# Fitting a minibinder to the strand edge of a Pyrobaculum RNase H domain

An exposed β-strand edge poses two chemical problems for a binder. Its backbone offers hydrogen bonds, but water already supplies partners for them, so an incoming strand usually needs help from side chains. Those side chains must suit the surroundings, which here mix greasy leucines and aromatic rings with charged arginines. This site belongs to an RNase H type-1 domain-containing protein from Pyrobaculum.

Target sequence: MRCIQLFFDGACEPVNPGGIGAYGFAAFDEGREAYGEGGVVCFGERWCTNNYAEYAGLVKALEWALAGGFDCVSAFGDSQLVVRQMLGLYAVRAPNLKPLHERALELSRGFRRFSISWVPREENSRADYYSKRAYCDFLKSRPDLRERYARWLATERQLELLRRLGVEVECLTKAEASRLIKKALANRGGT

Starting binder: MKNYEVIEEISISVKDGDDDDDLEEFQKKMKELFEKGFNLTLFIEHDDKGNTYYYLRARRYRKRR

Folding the sequences together gives this model.
Amino acid sequence: MRCIQLFFDGACEPVNPGGIGAYGFAAFDEGREAYGEGGVVCFGERWCTNNYAEYAGLVKALEWALAGGFDCVSAFGDSQLVVRQMLGLYAVRAPNLKPLHERALELSRGFRRFSISWVPREENSRADYYSKRAYCDFLKSRPDLRERYARWLATERQLELLRRLGVEVECLTKAEASRLIKKALANRGGT
Amino acid sequence: MKNYEVIEEISISVKDGDDDDDLEEFQKKMKELFEKGFNLTLFIEHDDKGNTYYYLRARRYRKRR
């Protein structure tokens, strides 16, 4: 029996709904990362949401495992909504989520053993990395979207301050930049 | 959850297809444990004969100091 652990994630940035929906997943074989992937699945539409991207991450991970001939899958995500819907505890009423939910259930029946559980965000860092990378690569390739979403993206003033503080992080929202500035200023006083 | 320890664990199981009442009771117990604040993991297993088994593990955690 070939077993694999799948961590999945998704985000819709810099605004939700209607931003860039990106998924990520990471596969671990006996505690070692064997594969990782991210991609953009939607952008610009009101139906493009963080929940949609998170479901896409689950679907993509399950498709990869099935195609790879794995018999035994343990899936982990930091989305309470997705996990609770997959457990049957929450109804799936959103039209954009129904097809992904149904697909995920169909895929799960293709494995001899399947489990799904929730994990805290800090235990899902590799899936988060792949989703963020896909988002950032896409945003950098699309000047039209950088202009469209400019009001939610870090300002030049914030980026200049971060550079002076020695912080090099790409594709920041205003809120993320603000938090990083506060953290960097606090660390100067208390490292 | 490396920063947490398990302080309570409940496990239940059911075989799908033997009795519709058994699956309904399993679902009721799952909802009860969810509403009590347990963290749930559902395991699904298919055997070579086409039987489906559901296993639920419900855990409560406490943060390690």

Every structure and binding outcome here is a computed prediction, and none has been measured.

The binder has 65 residues, so any higher residue number belongs to the target. Its second strand pairs with the target's edge, with backbone hydrogen bonds joining Leu42 to Ile116, Ile44 to Phe114 and His46 to Arg112. Its helix rests Met30 and Phe34 against target Leu89. Each step mutates the reference, meaning the best design so far, and is judged against it.

## 1. Positions 40, 42 and 44

What does p.Leu40Gln + p.Leu42Phe + p.Ile44Leu do to the pairing strand? Leu40 grazes target Leu87, Leu89, Ile116 and Ser117. Leu42 leans on Leu87 and, like Ile44, pairs through its backbone.

The variant is predicted to bind far worse. It cannot be placed reliably on the target, so there are no new contacts to interpret. A polar amide and a bulky ring may suit this leucine patch poorly, but no single mutation can be blamed.

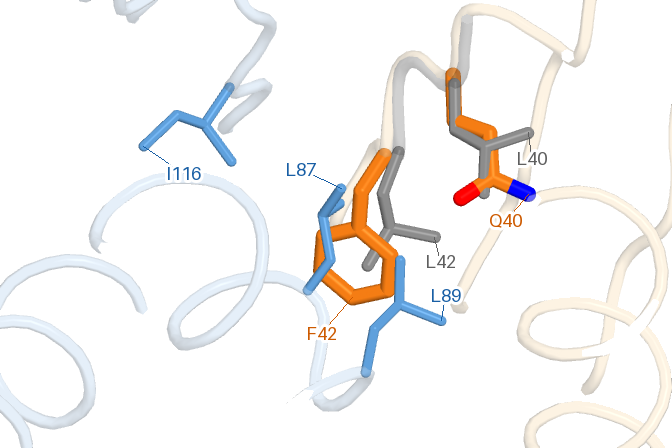
The p.Leu42Phe and p.Leu40Gln mutations beside target Leu87, Leu89 and Ile116, with old side chains gray, new ones orange and target residues blue. Each close-up shows one of several predicted models, with close polar atoms joined by dashes; some don't hold up in repeat predictions, and the text doesn't count them.

## 2. Positions 23, 39 and 43

How does p.Leu23Met + p.Asn39His + p.Phe43Val fare? Leu23 has no lasting target contact, Asn39 brushes Trp118, and Phe43 lies against Ser115.

This design is expected to be a stronger binder and becomes the reference. His39 rests on target Trp118 and hydrogen-bonds to its backbone, while Val43 touches both Arg113 and Ser115. Met23 stays unengaged, and binder Glu45 loses its hold on Arg113. Histidine's flat, hydrogen-bonding ring plausibly helps, though its effect is not isolated.

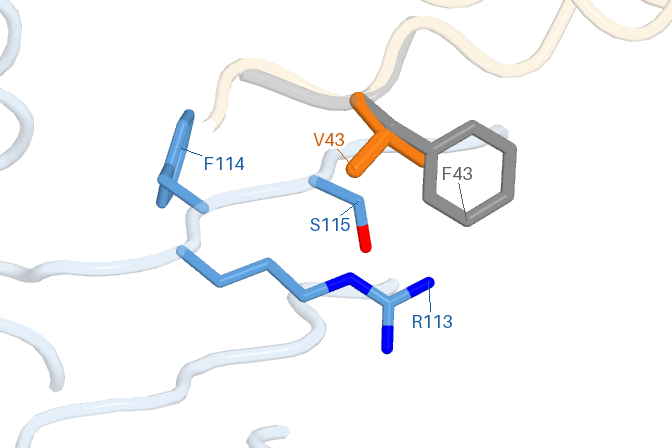
The p.Phe43Val mutation opposite target Arg113, Phe114 and Ser115.

## 3. Positions 14, 27 and 31

What follows from p.Val14Ala + p.Gln27Phe + p.Lys31Arg? Of the old residues, only Lys31 reaches the target, skimming Leu89.

The result is predicted to bind better, so all three mutations carry forward. Arg31 lies along target Leu89 and hydrogen-bonds to its backbone, while Ala14 and Phe27 make no persistent contact. Binder Met30 also reaches Leu87, and Thr41 now hydrogen-bonds to Ser117. Arginine's long stem and donor-rich tip offer one likely explanation.

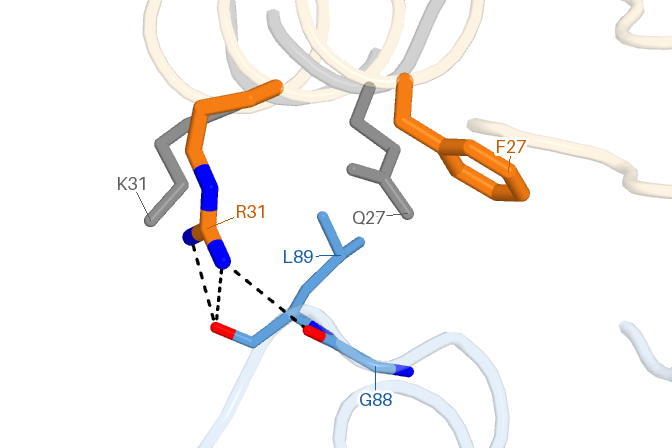
The p.Lys31Arg and p.Gln27Phe mutations with target Gly88 and Leu89.

## 4. Positions 43, 54 and 60

What happens with p.Val43Phe + p.Tyr54Trp + p.Arg60Leu? Val43 touches target Arg113 and Ser115, while the other two sit on the third strand without a regular target partner.

A much weaker binder is expected. Phe43 keeps only Ser115, and although Leu42 regains its backbone bond to Ile116, Met30 leaves Leu87 and Thr41 loses its hydrogen bond. Trp54 and Leu60 remain off the interface and might act through the binder's fold.

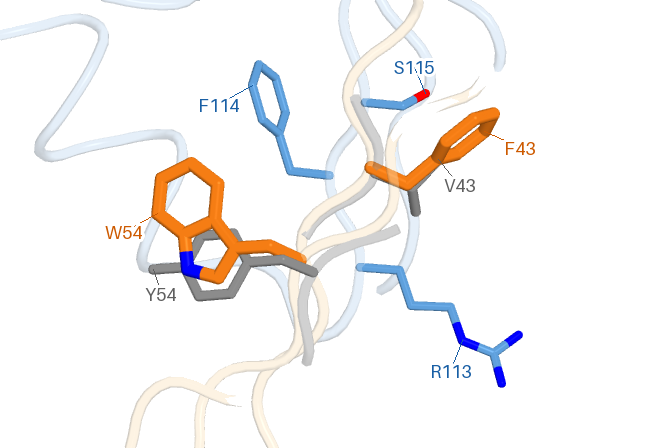
The p.Val43Phe and p.Tyr54Trp mutations with target Arg113, Phe114 and Ser115.

## 5. Positions 31, 34 and 44

How does the interface respond to p.Arg31Gln + p.Phe34Trp + p.Ile44Val? Arg31 holds target Leu89, Phe34 nestles among Arg84, Leu89 and Tyr90, and Ile44 pairs with Phe114.

This combination is predicted to bind much worse. Trp34 and Val44 keep the same partners, but Gln31 only grazes Leu89, and the Thr41 hydrogen bond disappears. Glutamine is probably too short to replace arginine, although the other size changes may contribute.

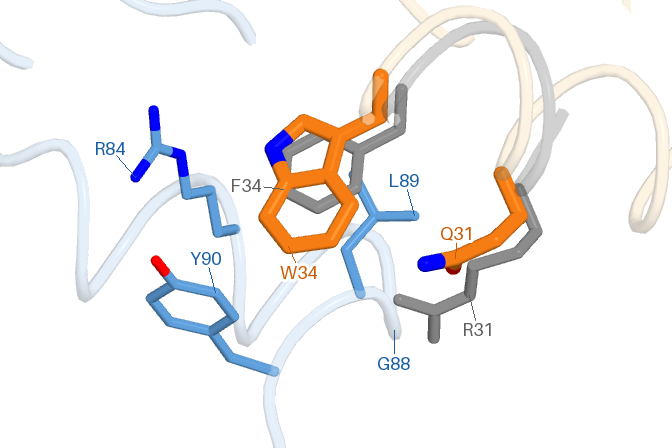
The p.Phe34Trp and p.Arg31Gln mutations near target Arg84, Leu89 and Tyr90.

## 6. Position 1

What does p.Met1Lys do alone? The binder's first residue rests on target Pro120, and its backbone hydrogen-bonds to Glu123.

The mutant is expected to be a far weaker binder. Lys1 scarcely meets either partner, and binder His39 loses its hydrogen bond to Trp118. Despite the nearby glutamate, this spot seems to prefer a nonpolar side chain to a positive charge.

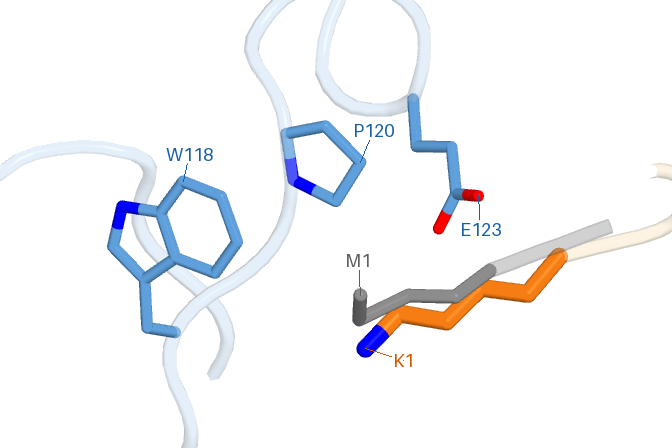
The p.Met1Lys mutation near target Trp118, Pro120 and Glu123.

## 7. Positions 1, 43 and 44

Where does p.Met1His + p.Val43Tyr + p.Ile44Val lead? Met1 engages target Pro120 and Glu123, Val43 touches Arg113 and Ser115, and Ile44 pairs with Phe114.

The design is predicted to bind far worse. His1 finds no stable partner, Tyr43 touches only Ser115, and His39 and Thr41 lose their hydrogen bonds, though Val44 stays paired. Given step 6, removing methionine is a likely contributor.

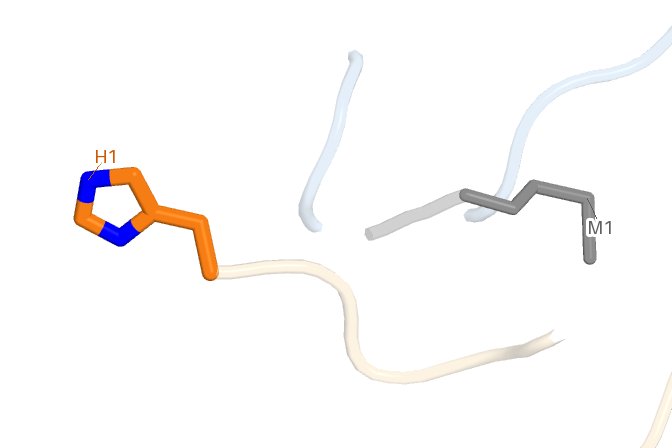
The p.Met1His mutation, with the old binder laid onto the new pose and no target residue close enough to draw.

## 8. Position 20

Does p.Asp20Gly matter? Asp20 sits in the binder's helix, within an acidic stretch, and has no consistent target contact.

The mutant is predicted to bind better and takes over as the reference. The contacts are unchanged and do not explain why. Reduced repulsion among the binder's aspartates is one possibility.

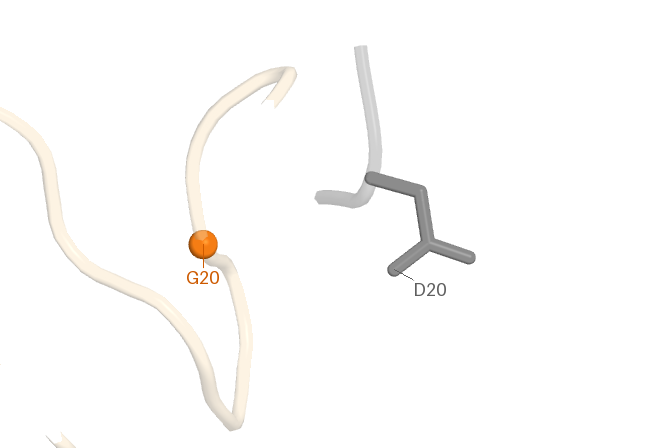
The p.Asp20Gly mutation, with the old binder overlaid on the new pose and no target residue in range.

## 9. Positions 16, 29 and 43

What comes of p.Asp16Glu + p.Lys29Gln + p.Val43Phe? Neither loop residue Asp16 nor helix residue Lys29 engages the target, while Val43 spans Arg113 and Ser115.

A weaker binder is expected. Glu16 and Gln29 find no partners, and Phe43 gives up Arg113. Yet Leu42 recovers its backbone bond and binder Asp48 forms a salt bridge with Arg112, so the contacts give no clear reason.

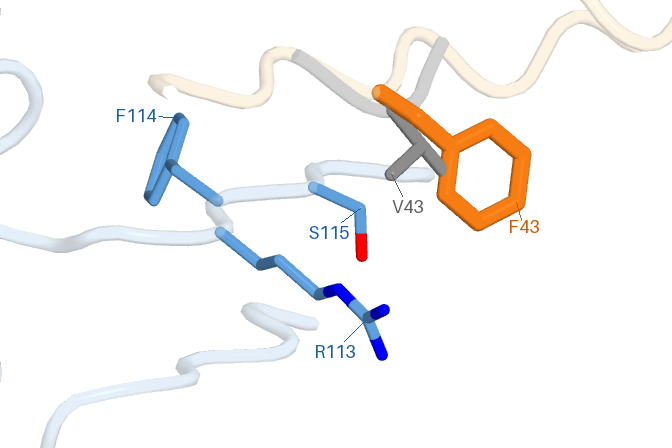
The p.Val43Phe mutation beside target Arg113, Phe114 and Ser115.

## 10. Positions 17, 28 and 29

What is the effect of p.Gly17Glu + p.Lys28Arg + p.Lys29Gln? None of these loop and helix residues keeps contact with the target.

The variant is predicted to bind worse, with no contact change to account for it. It shares p.Lys29Gln with step 9, which makes that mutation a suspect without isolating it.

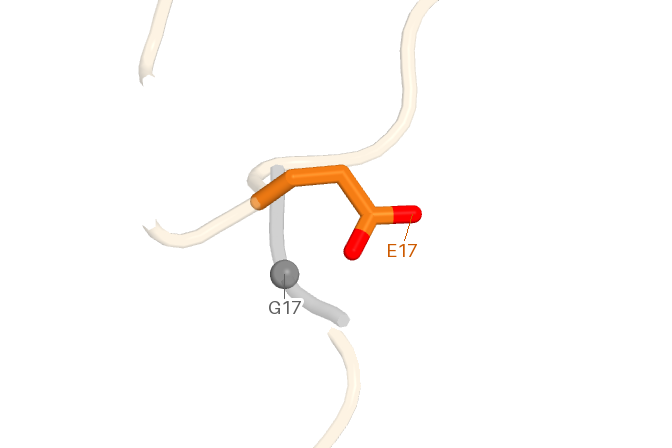
The p.Gly17Glu mutation, with no target residue near enough to show.

## 11. Positions 3, 22 and 43

How does p.Asn3Gly + p.Asp22Glu + p.Val43Phe compare? Asn3 brushes target Glu122, Asp22 is off the interface, and Val43 meets Arg113 and Ser115.

This one is expected to be a much weaker binder. Gly3 and Glu22 have no lasting contacts, Phe43 retains only Ser115, and Leu42 regains its backbone bond. These modest shifts hardly explain the drop, though glycine might loosen the segment carrying Met1.

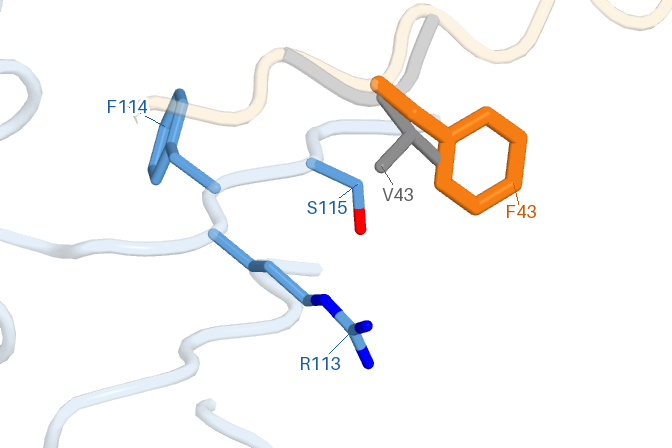
The p.Val43Phe mutation facing target Arg113, Phe114 and Ser115.

## 12. Positions 16, 43 and 55

What about p.Asp16Glu + p.Val43Phe + p.Tyr55Lys? Val43 again starts against target Arg113 and Ser115, while Asp16 and third-strand Tyr55 lack target partners.

The design is predicted to bind better and becomes the reference. Glu16 forms a salt bridge with target Arg109, Phe43 touches Ser115, and Lys55 stays unengaged. Binder His46 hydrogen-bonds to the Arg109 backbone, Leu40 settles against Leu87 and Leu42 pairs with Ile116, although Glu45 loses its salt bridge to Arg113.

Step 9 makes two of these mutations on the same reference, so the difference lies in gaining Lys55, keeping Lys29, or both. Either would presumably act indirectly, through the binder's shape or charge.

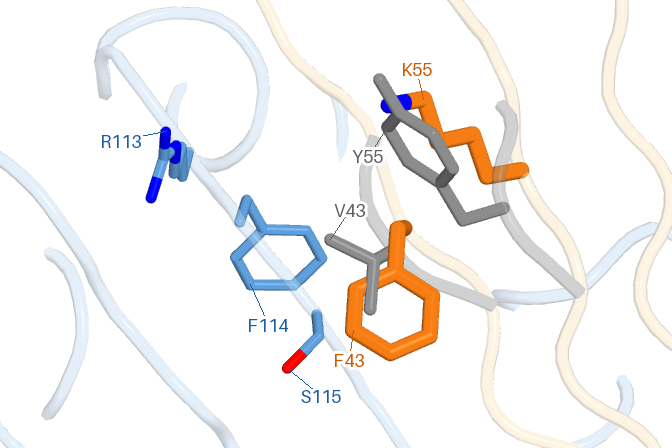
The p.Val43Phe and p.Tyr55Lys mutations with target Arg113, Phe114 and Ser115.

## 13. Position 44

What does p.Ile44Tyr change? Ile44 now meets target Phe114 through both backbone pairing and nonpolar contact.

The mutant is predicted to bind far worse. Tyr44 keeps Phe114, hydrogen-bonds to Ser108 and presses against Arg109. However, the Glu16 salt bridge breaks, and both Met30 and Leu40 leave Leu87. The larger ring probably acts as a wedge, gaining local contacts at the expense of the wider fit.

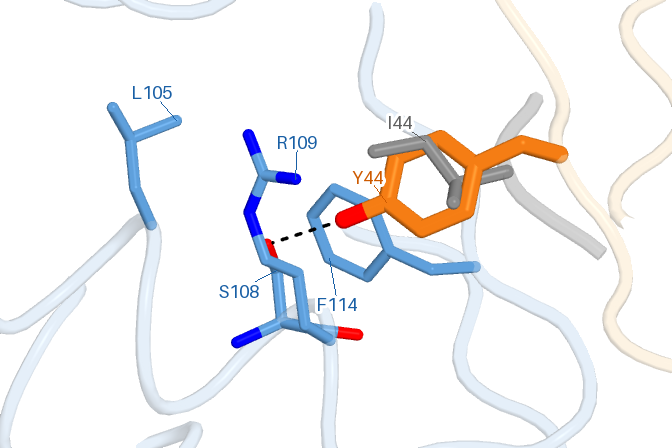
The p.Ile44Tyr mutation among target Leu105, Ser108, Arg109 and Phe114.

## 14. Positions 27, 31 and 45

How does p.Phe27Leu + p.Arg31Gln + p.Glu45Gln play out? Phe27 skims target Leu87, Arg31 holds Leu89, and Glu45 lies against Arg113.

A far weaker binder is expected. Gln45 keeps its partner, but Leu27 loses touch and Gln31 lacks the hydrogen bond to Leu89. Met30 and Leu40 withdraw from Leu87, and Glu16 from Arg109. As in step 5, losing arginine is a plausible but unisolated cause.

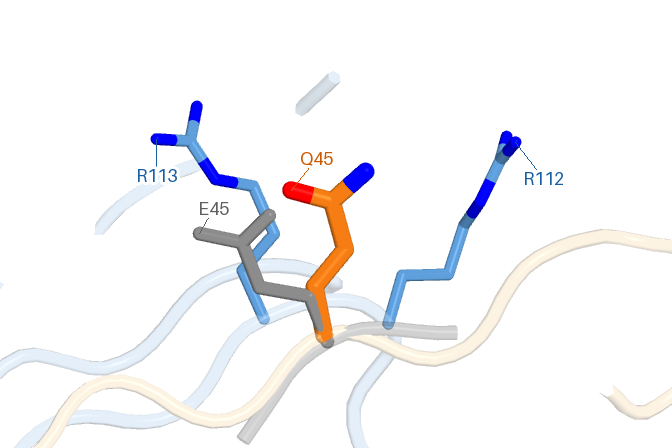
The p.Glu45Gln mutation near target Arg112 and Arg113.

## 15. Positions 1, 48 and 52

What results from p.Met1Trp + p.Asp48Tyr + p.Thr52Glu? Met1 now rests on target Trp118 and bonds to Glu123, Asp48 forms a salt bridge with Arg112, and Thr52 grazes Arg109.

The variant is predicted to bind much worse. Trp1 keeps its partners and adds Pro120, but Tyr48 lets go of Arg112, and His46 loses part of its hold there. Glu52 bridges to Arg109 while Glu16 releases it. The likely cost is a looser grip on Arg112, with the new acid merely replacing an existing partner.

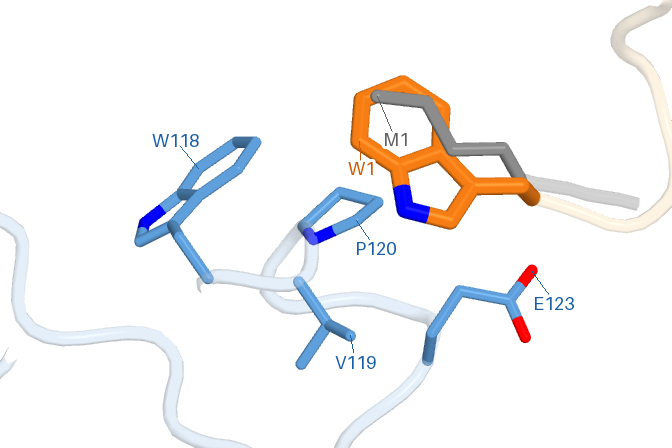
The p.Met1Trp mutation beside target Trp118, Val119, Pro120 and Glu123.

## The resulting design

The best design comes from step 12 and is predicted to bind far better than the start, with a confidently modelled interface. It carries p.Val14Ala + p.Asp16Glu + p.Asp20Gly + p.Leu23Met + p.Gln27Phe + p.Lys31Arg + p.Asn39His + p.Tyr55Lys, and position 43 is back to phenylalanine.

Final binder: MKNYEVIEEISISAKEGDDGDDMEEFFKKMRELFEKGFHLTLFIEHDDKGNTYYKLRARRYRKRR

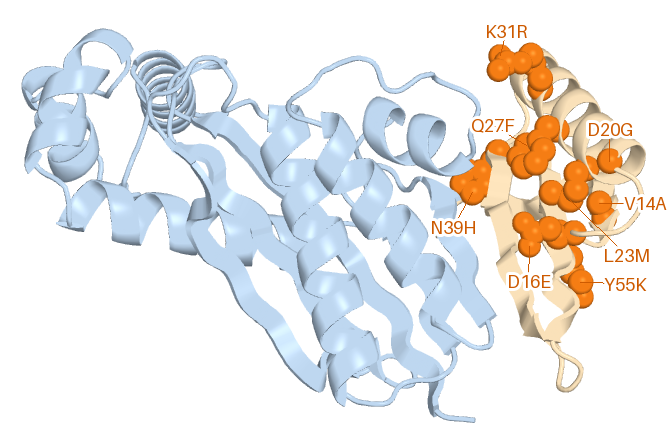
The final complex, with the target pale blue, the binder pale orange and side chains that differ from the start as orange spheres.

## What this target wants

The predictions favor a strand paired to the target's edge through binder positions 42, 44 and 46, with a medium-sized aliphatic side chain, isoleucine, at 44. Position 43 takes valine or phenylalanine depending on context. Nonpolar Met30, Phe34, Leu40 and Leu42 cover the target's Leu87 and Leu89 patch, while Met1 sits near Trp118 and Pro120.

Around that core, the favored design offers hydrogen bonds to the target backbone from Arg31 and His39, and acids at 16 and 48 for target Arg109 and Arg112, although none of these is tested alone.

The predictions argue most directly against lysine at 1 and tyrosine at 44, and more tentatively against glutamine at 31 or removing the acid at 48. They favor keeping the whole interface seated over adding contacts at any one position.